Engineer: The target is a condensation domain-containing protein from Streptomyces: MSFAQQRLWFLDQLDPGSAEYVVPVVFRVRGPLDVGVLGAALDVLVERHEVLRTCFRVGAGGDPVQVVGDPWHVVVEQVDVSGDADALGAGRAAVESFGHRPFDLGEGRLLRAMTVAVGEDDCLFALAMHHVVV

The starting binder is a nanobody, numbered sequentially along its chain: QVQLVESGGGLVQAGGSLRLSCAASRSDVLVLDMGWYRQAPGKQRELVADIFIPGITNYADSVKGRFTIARDNAKNTAYLQMNSLKPEDTAVYYCNALLVAREPLDLWGQGTQVTVSS

The predicted pose of the binder on its target:
Amino acid sequence: MSFAQQRLWFLDQLDPGSAEYVVPVVFRVRGPLDVGVLGAALDVLVERHEVLRTCFRVGAGGDPVQVVGDPWHVVVEQVDVSGDADALGAGRAAVESFGHRPFDLGEGRLLRAMTVAVGEDDCLFALAMHHVVV
Amino acid sequence: QVQLVESGGGLVQAGGSLRLSCAASRSDVLVLDMGWYRQAPGKQRELVADIFIPGITNYADSVKGRFTIARDNAKNTAYLQMNSLKPEDTAVYYCNALLVAREPLDLWGQGTQVTVSS
């Protein structure tokens, strides 16, 4: 682990369940978006970027260690708020809530994805990851 | 139809710098990953660098500390700053992008020659 990763791991141990180190990224996607295709593309990225499949755990001597796991499938959460009177407002609220979900560094799988339909061929695509993988 | 528009190659003396640019022809498509691969004569194409989001980058060991990749998501454009160039960096550099449309699309540029003279 790098010194920066060790510091983030140590801070996470002091306050497990905190969302303070979750990094959300949001895109507005106009046009058709197949969630299955998106999930497959994200799986390619998990294969390419080892840090997205790394677990951060306590080693035998009490020191932090990292363990690189196998590629894993990214399940894209789907939310549909297109029927709401304020669809974009509801969509932004869903993305905000999504970005506040904490990660377990020992469990790994430090990437989450969600789409929020706000209209026909109009969605928000959100990614969330722990700052340690950034 | 999305195309990758590449620029920035050329001839440079060893120790010099070049900056490559690669832009998707449309800004309204979702581009998940952008990067460069290179191919020298008689060698296989190899990853140079790619970037998923700011801070999630891969670099080939041979370029770490000398090359920096960056991305402007609003423009679907990536930049490769190549410093301290060596003759062994001579190759054709191909931009690559992974985008999401009706199906995953692994898109390649036509390539840009980089030549580093002694």

Where do they meet?

Analyst: The target's site is largely hydrophobic, with a helical stretch from Val37 to Arg48, the loop residue His49, and strands bearing Val25, Phe27, Phe125, Leu127 and Met129. All three binder CDRs touch it. Every structure and binding outcome here is computed, not measured.

Engineer: The first round takes the binder's Phe52 to His. This CDR2 residue packs against target Leu45, His49, Leu52 and Leu127. Should I worry about binding?

Analyst: Yes, it is predicted to worsen. Histidine keeps only Leu45 and His49, so the smaller, more polar ring probably covers this patch less well.

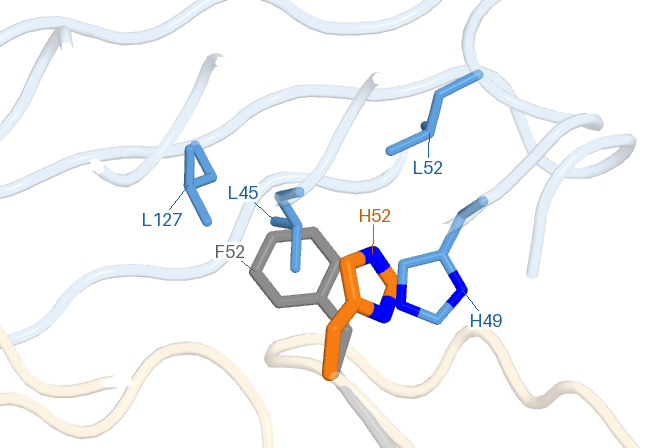
Phe52 to His near target Leu45, His49, Leu52 and Leu127, with the old side chain gray, the new orange and target residues blue. Each close-up shows one of several predicted models, with close polar atoms joined by dashes; the text goes by what most predictions agree on, which may be fewer bonds.

Engineer: In CDR1, Leu32 touches target Ala41, Leu45 and Phe125. Is Leu32 to Ala positive, negative or null for affinity?

Analyst: Null, by prediction, so Leu stays. Alanine retains just Leu45, but binder Val100 picks up target Phe125, perhaps compensating.

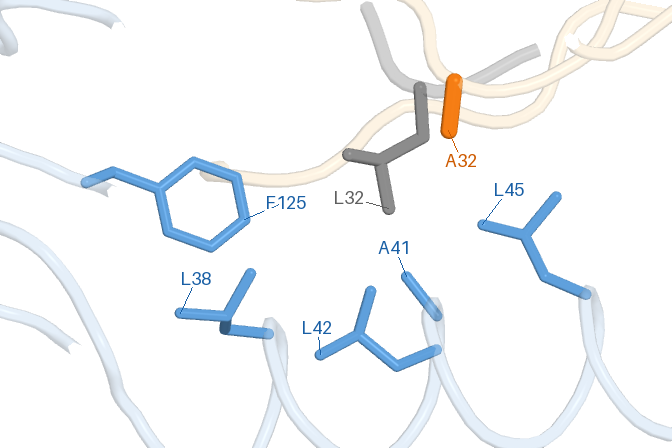
Leu32 to Ala among target Ala41, Leu45 and Phe125.

Engineer: CDR2's Pro54 only grazes target Val134. Is binding lower or higher after Pro54 to Ser?

Analyst: Neither; the prediction is essentially the same, and Pro stays. Serine meets target Val25, while gains and losses nearby may cancel.

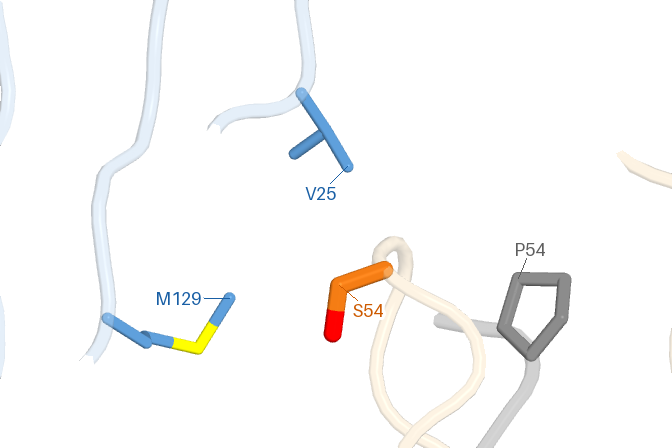
Pro54 to Ser near target Val25 and Met129, with the old binder overlaid on the new pose.

Engineer: Now Leu30 to Met, Phe52 to Asn and Asn58 to Trp together. Leu30 touches target Phe27 and Phe125, Phe52 its leucine-rich patch, and Asn58 hydrogen-bonds to target Arg48's backbone. Will the target be held less tightly?

Analyst: Yes, far less, in the prediction. No reliable pose emerges, and the blame cannot be pinned on one replacement.

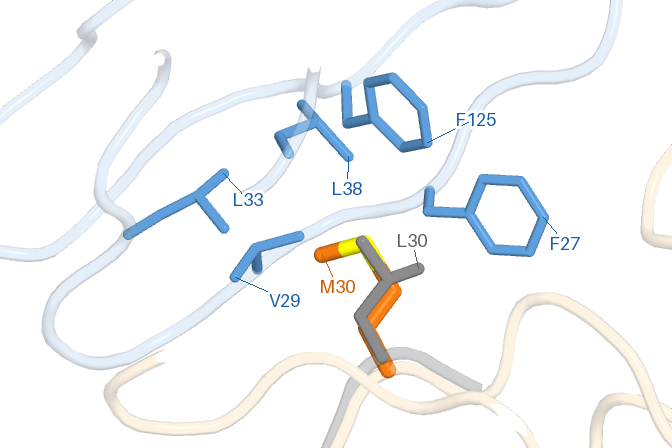
Leu30 to Met near target Phe27 and Phe125, overlaid on the earlier pose.

Engineer: Next come Phe52 to Arg, Arg102 to Pro and Pro104 to Val. Phe52 sits as before; in CDR3, Arg102 brushes target Val37 and Pro104 rests on it. Any cause for concern?

Analyst: Yes, predicted binding drops. Arg52 hydrogen-bonds to target Val133's backbone and Val104 adds target Ala40 and Ala41, but binder Val100 loses target Leu38 and Asn58 loses its hydrogen bond. This round cannot separate the replacements.

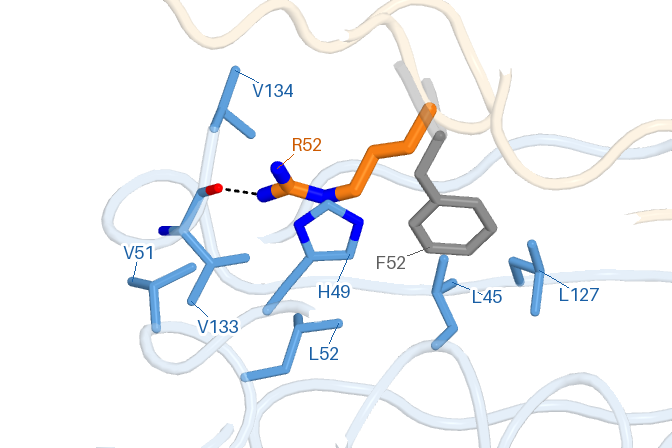
Phe52 to Arg near target Leu45, His49 and Val133.

Engineer: How would you rate Phe52 to Arg alone, again removing the ring from target Leu45, His49, Leu52 and Leu127?

Analyst: Positive for predicted affinity, making this the best design so far. Arginine lies against target His49 and Leu52 and bonds to Val133's backbone. Its long stem and polar tip seem to suit this partly polar spot. The previous loss therefore probably involves one or both CDR3 replacements.

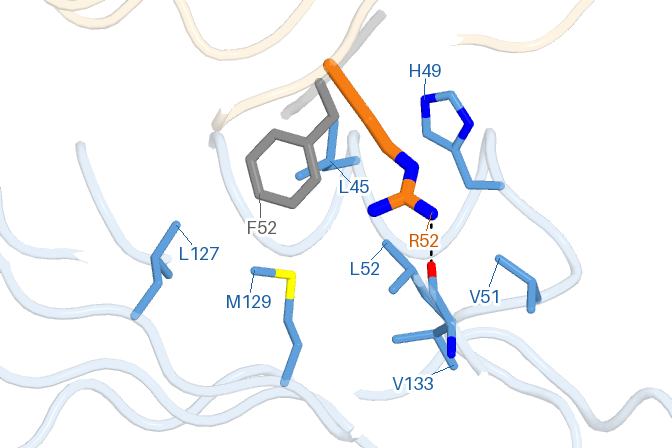
Phe52 to Arg alone, beside target His49, Leu52 and Val133.

Engineer: With Arg52 carried forward, does Asp50 to Trp lower or raise binding? This CDR2 aspartate scarcely reaches target His49.

Analyst: The model puts it much lower, with no dependable pose. The bulky indole may crowd its neighbours, though the contacts cannot show that.

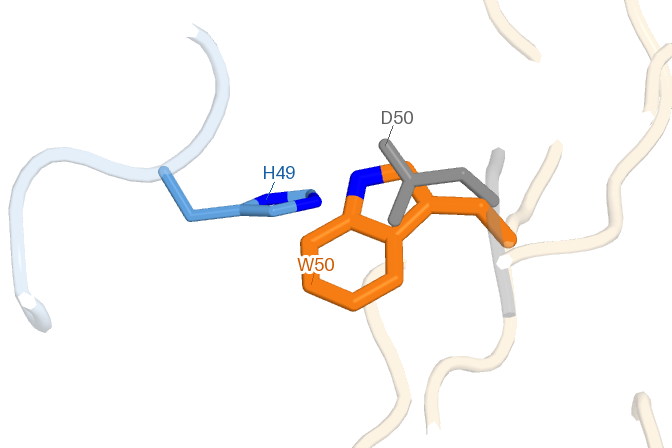
Asp50 to Trp near target His49.

Engineer: Take Leu30 to Ile, Asp33 to Glu and Pro104 to Val. On the target, Leu30 touches Phe125 and Pro104 touches Val37 and Ala41; CDR1's Asp33 contacts Leu45, salt-bridges Arg48 and hydrogen-bonds His49. Does the grip loosen?

Analyst: No, it is predicted to tighten, and all three enter the best design so far. Ile30 meets target Val29, Glu33 preserves the aspartate's interactions, and Val104 adds target Ala40. Fuller helix coverage may help, but no replacement earns the credit alone.

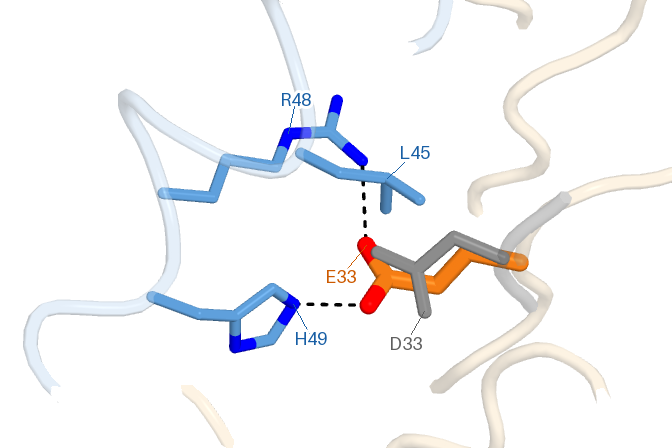
Asp33 to Glu beside target Leu45, Arg48 and His49.

Engineer: The binder's Leu32 now nestles against target Ala41, Leu42 and Leu45. Should Leu32 to Lys worry me?

Analyst: Yes, predicted binding falls sharply, and the pose becomes uncertain. Alanine was tolerated, so the likely trouble is forcing a long, charged side chain among nonpolar ones.

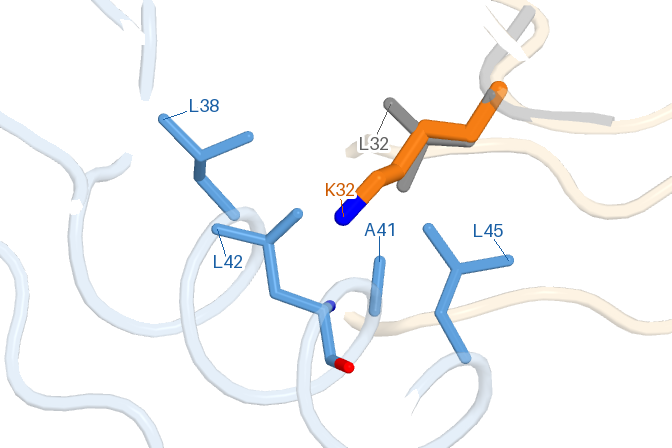
Leu32 to Lys near target Ala41, Leu42 and Leu45, overlaid on the earlier pose.

Engineer: Rate Arg52 to Tyr. The arginine currently contacts target His49 and bonds to Val133's backbone.

Analyst: Null in the model, so Arg remains. Tyrosine covers target Leu45, His49 and Leu52, apparently making up for the lost bond. A positive charge seems unnecessary here.

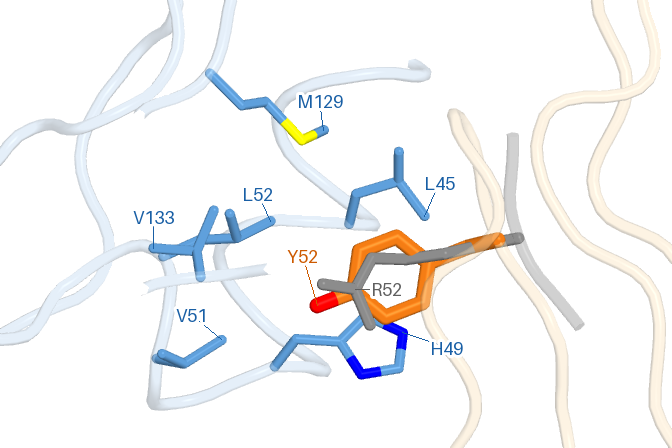
Arg52 to Tyr beside target Leu45, His49 and Leu52.

Engineer: CDR2's Ile56 leans on target Met129 and Val134. Which way does binding move with Ile56 to Gly?

Analyst: Higher, by prediction, and this becomes the best design so far. Glycine hardly touches Val134 and Arg52 loses its backbone bond, but binder Ile53 gains target Val25, and Pro54 gains target Val23 and Leu127. Removing the side chain may let the loop settle against the strands.

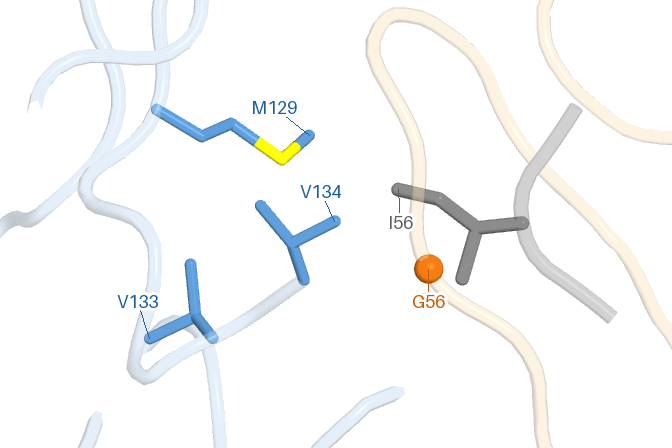
Ile56 to Gly near target Met129, Val133 and Val134.

Engineer: From there, Gly56 to Glu, at that faint contact with target Val134. Is the target bound less tightly?

Analyst: Yes, less tightly in the model. Glutamate packs against Val134 and Arg52's bond returns, but Pro54 loses target Leu127 and Asn58 loses a hydrogen bond to target His49. A side chain here again seems to hinder the loop's seating.

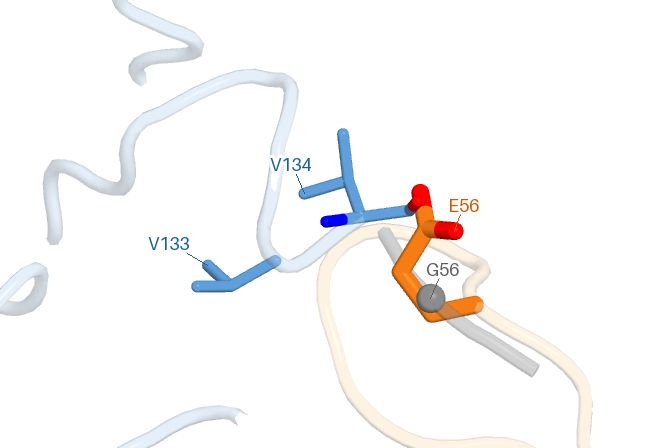
Gly56 to Glu near target Val133 and Val134.

Engineer: CDR3's Glu103 just skims target Val37. Could Glu103 to Val hurt?

Analyst: No, predicted binding is about unchanged, and Glu stays. Valine is equally peripheral, so it probably has little surface to bury.

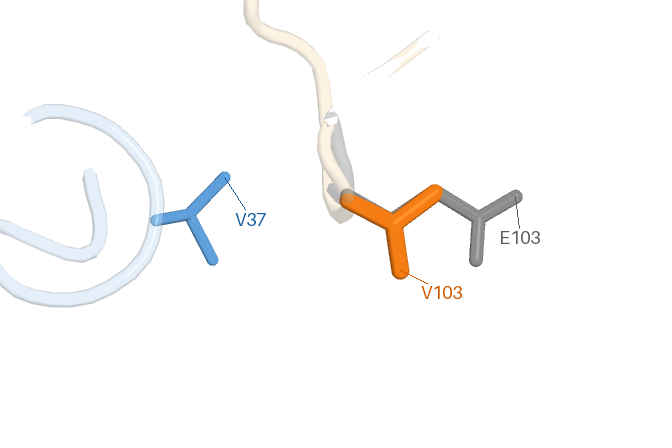
Glu103 to Val near target Val37.

Engineer: What is the verdict on Leu32 to Arg, where the leucine still meets target Ala41, Leu42 and Leu45?

Analyst: Strongly negative for predicted affinity, with no trustworthy pose. As with lysine, this greasy surface appears to reject a long cationic side chain.

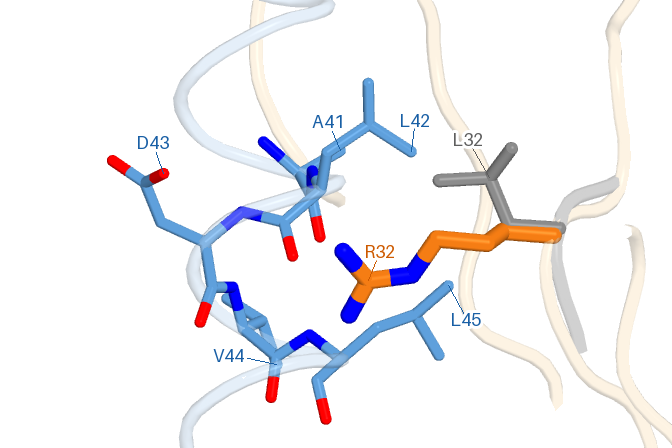
Leu32 to Arg near target Ala41, Leu42 and Leu45, overlaid on the earlier pose.

Engineer: CDR2's Ile53 rests on target Val25, Phe27 and Leu127. Is binding lower or higher with Ile53 to Trp?

Analyst: Much lower, the model suggests. Tryptophan keeps only Phe27 and is probably too large to fit against these strands.

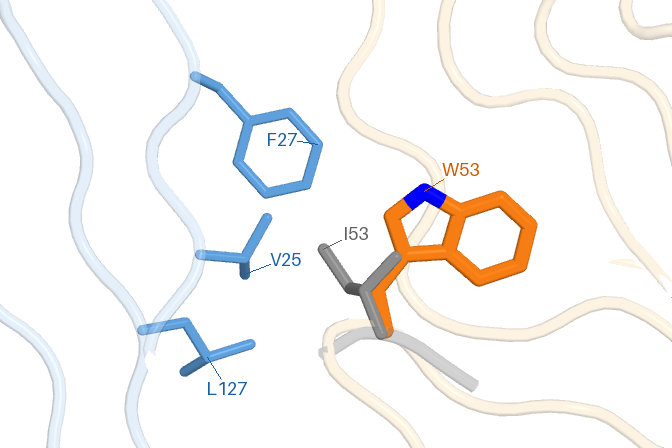
Ile53 to Trp beside target Val25, Phe27 and Leu127.

Engineer: Arg52 now touches only target His49. Will Arg52 to Ser weaken the hold?

Analyst: Yes, a weaker hold is predicted. Serine makes no lasting contact, Pro54 loses target Val23 and Val25, and Asn58 loses its bond to His49. A large residue here may brace the loop.

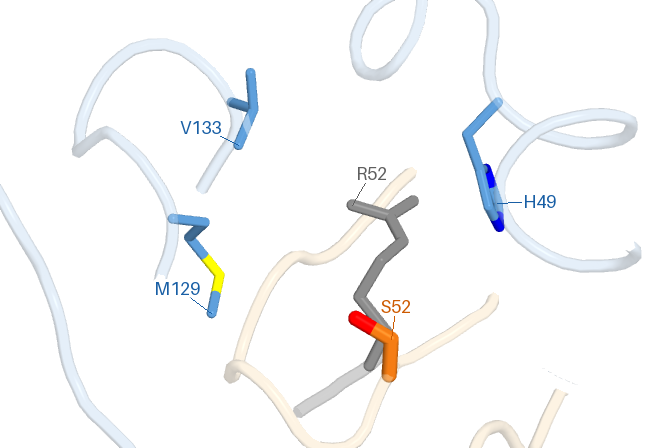
Arg52 to Ser near target His49, Met129 and Val133.

Engineer: Is Ile53 to Ala risky, given the isoleucine's contacts with target Val25, Phe27 and Leu127?

Analyst: No, it seems to leave predicted binding alone; Ile stays. Alanine also keeps only Phe27, which suggests tryptophan's problem is bulk more than lost contacts.

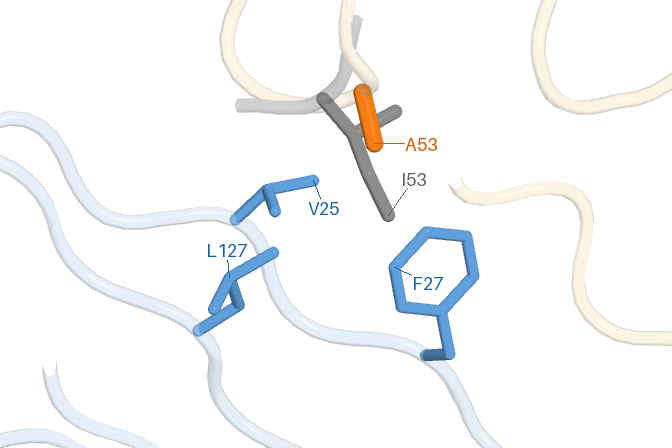
Ile53 to Ala beside target Val25, Phe27 and Leu127.

Engineer: Rate Arg52 to Glu, Gly55 to Lys and Arg102 to Pro together. Arg52 contacts target His49, CDR2's Gly55 grazes target Met129 and Val134, and Arg102 grazes target Val37.

Analyst: Heavily negative, by prediction. Glu52 keeps His49 and the other two barely make contact, but binder Leu32 leaves target Ala41, Leu42 and Leu45. The binder seems to shift, though no single cause is isolated.

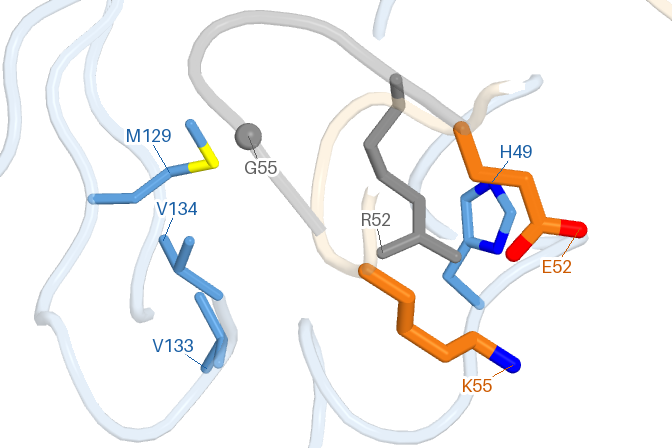
Arg52 to Glu and Gly55 to Lys near target His49, Met129, Val133 and Val134.

Engineer: Which design comes out best overall?

Analyst: The one combining Leu30 to Ile, Asp33 to Glu, Phe52 to Arg, Ile56 to Gly and Pro104 to Val. It has a confidently modelled interface and is predicted to bind far better than the start: QVQLVESGGGLVQAGGSLRLSCAASRSDVIVLEMGWYRQAPGKQRELVADIRIPGGTNYADSVKGRFTIARDNAKNTAYLQMNSLKPEDTAVYYCNALLVAREVLDLWGQGTQVTVSS

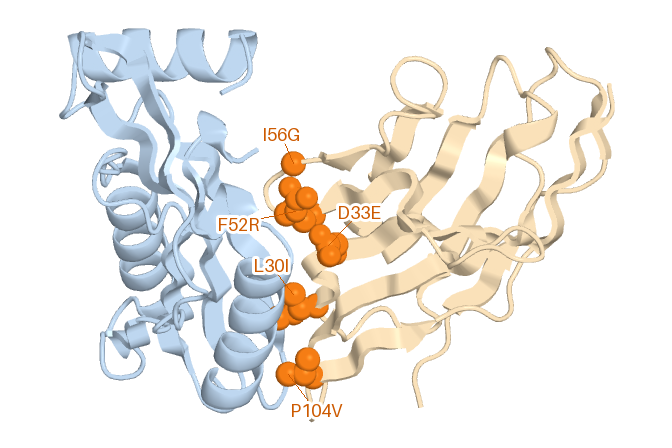
The final complex, with the target pale blue, the binder pale orange and changed side chains as orange spheres.

Engineer: What does this target want from a binder?

Analyst: The predictions favor hydrophobic cover for the target's helix, from binder Leu32, Leu98, Val100 and Val104, and for its strands, from Ile30, Ile53 and Pro54. Binder Glu33 and Asp106 pair with target Arg48, while Glu33 and Asn58 hydrogen-bond to target His49, although these polar contacts are never tested alone.

In CDR2, they favor a large side chain with a polar tip, Arg or Tyr, at 52, and glycine at 56. Positions 32 and 53 tolerate alanine. They disfavor Lys or Arg at 32, Trp at 50 or 53, His or Ser at 52, and Glu at 56. Proline at 102 is suspect, but appears only alongside other replacements.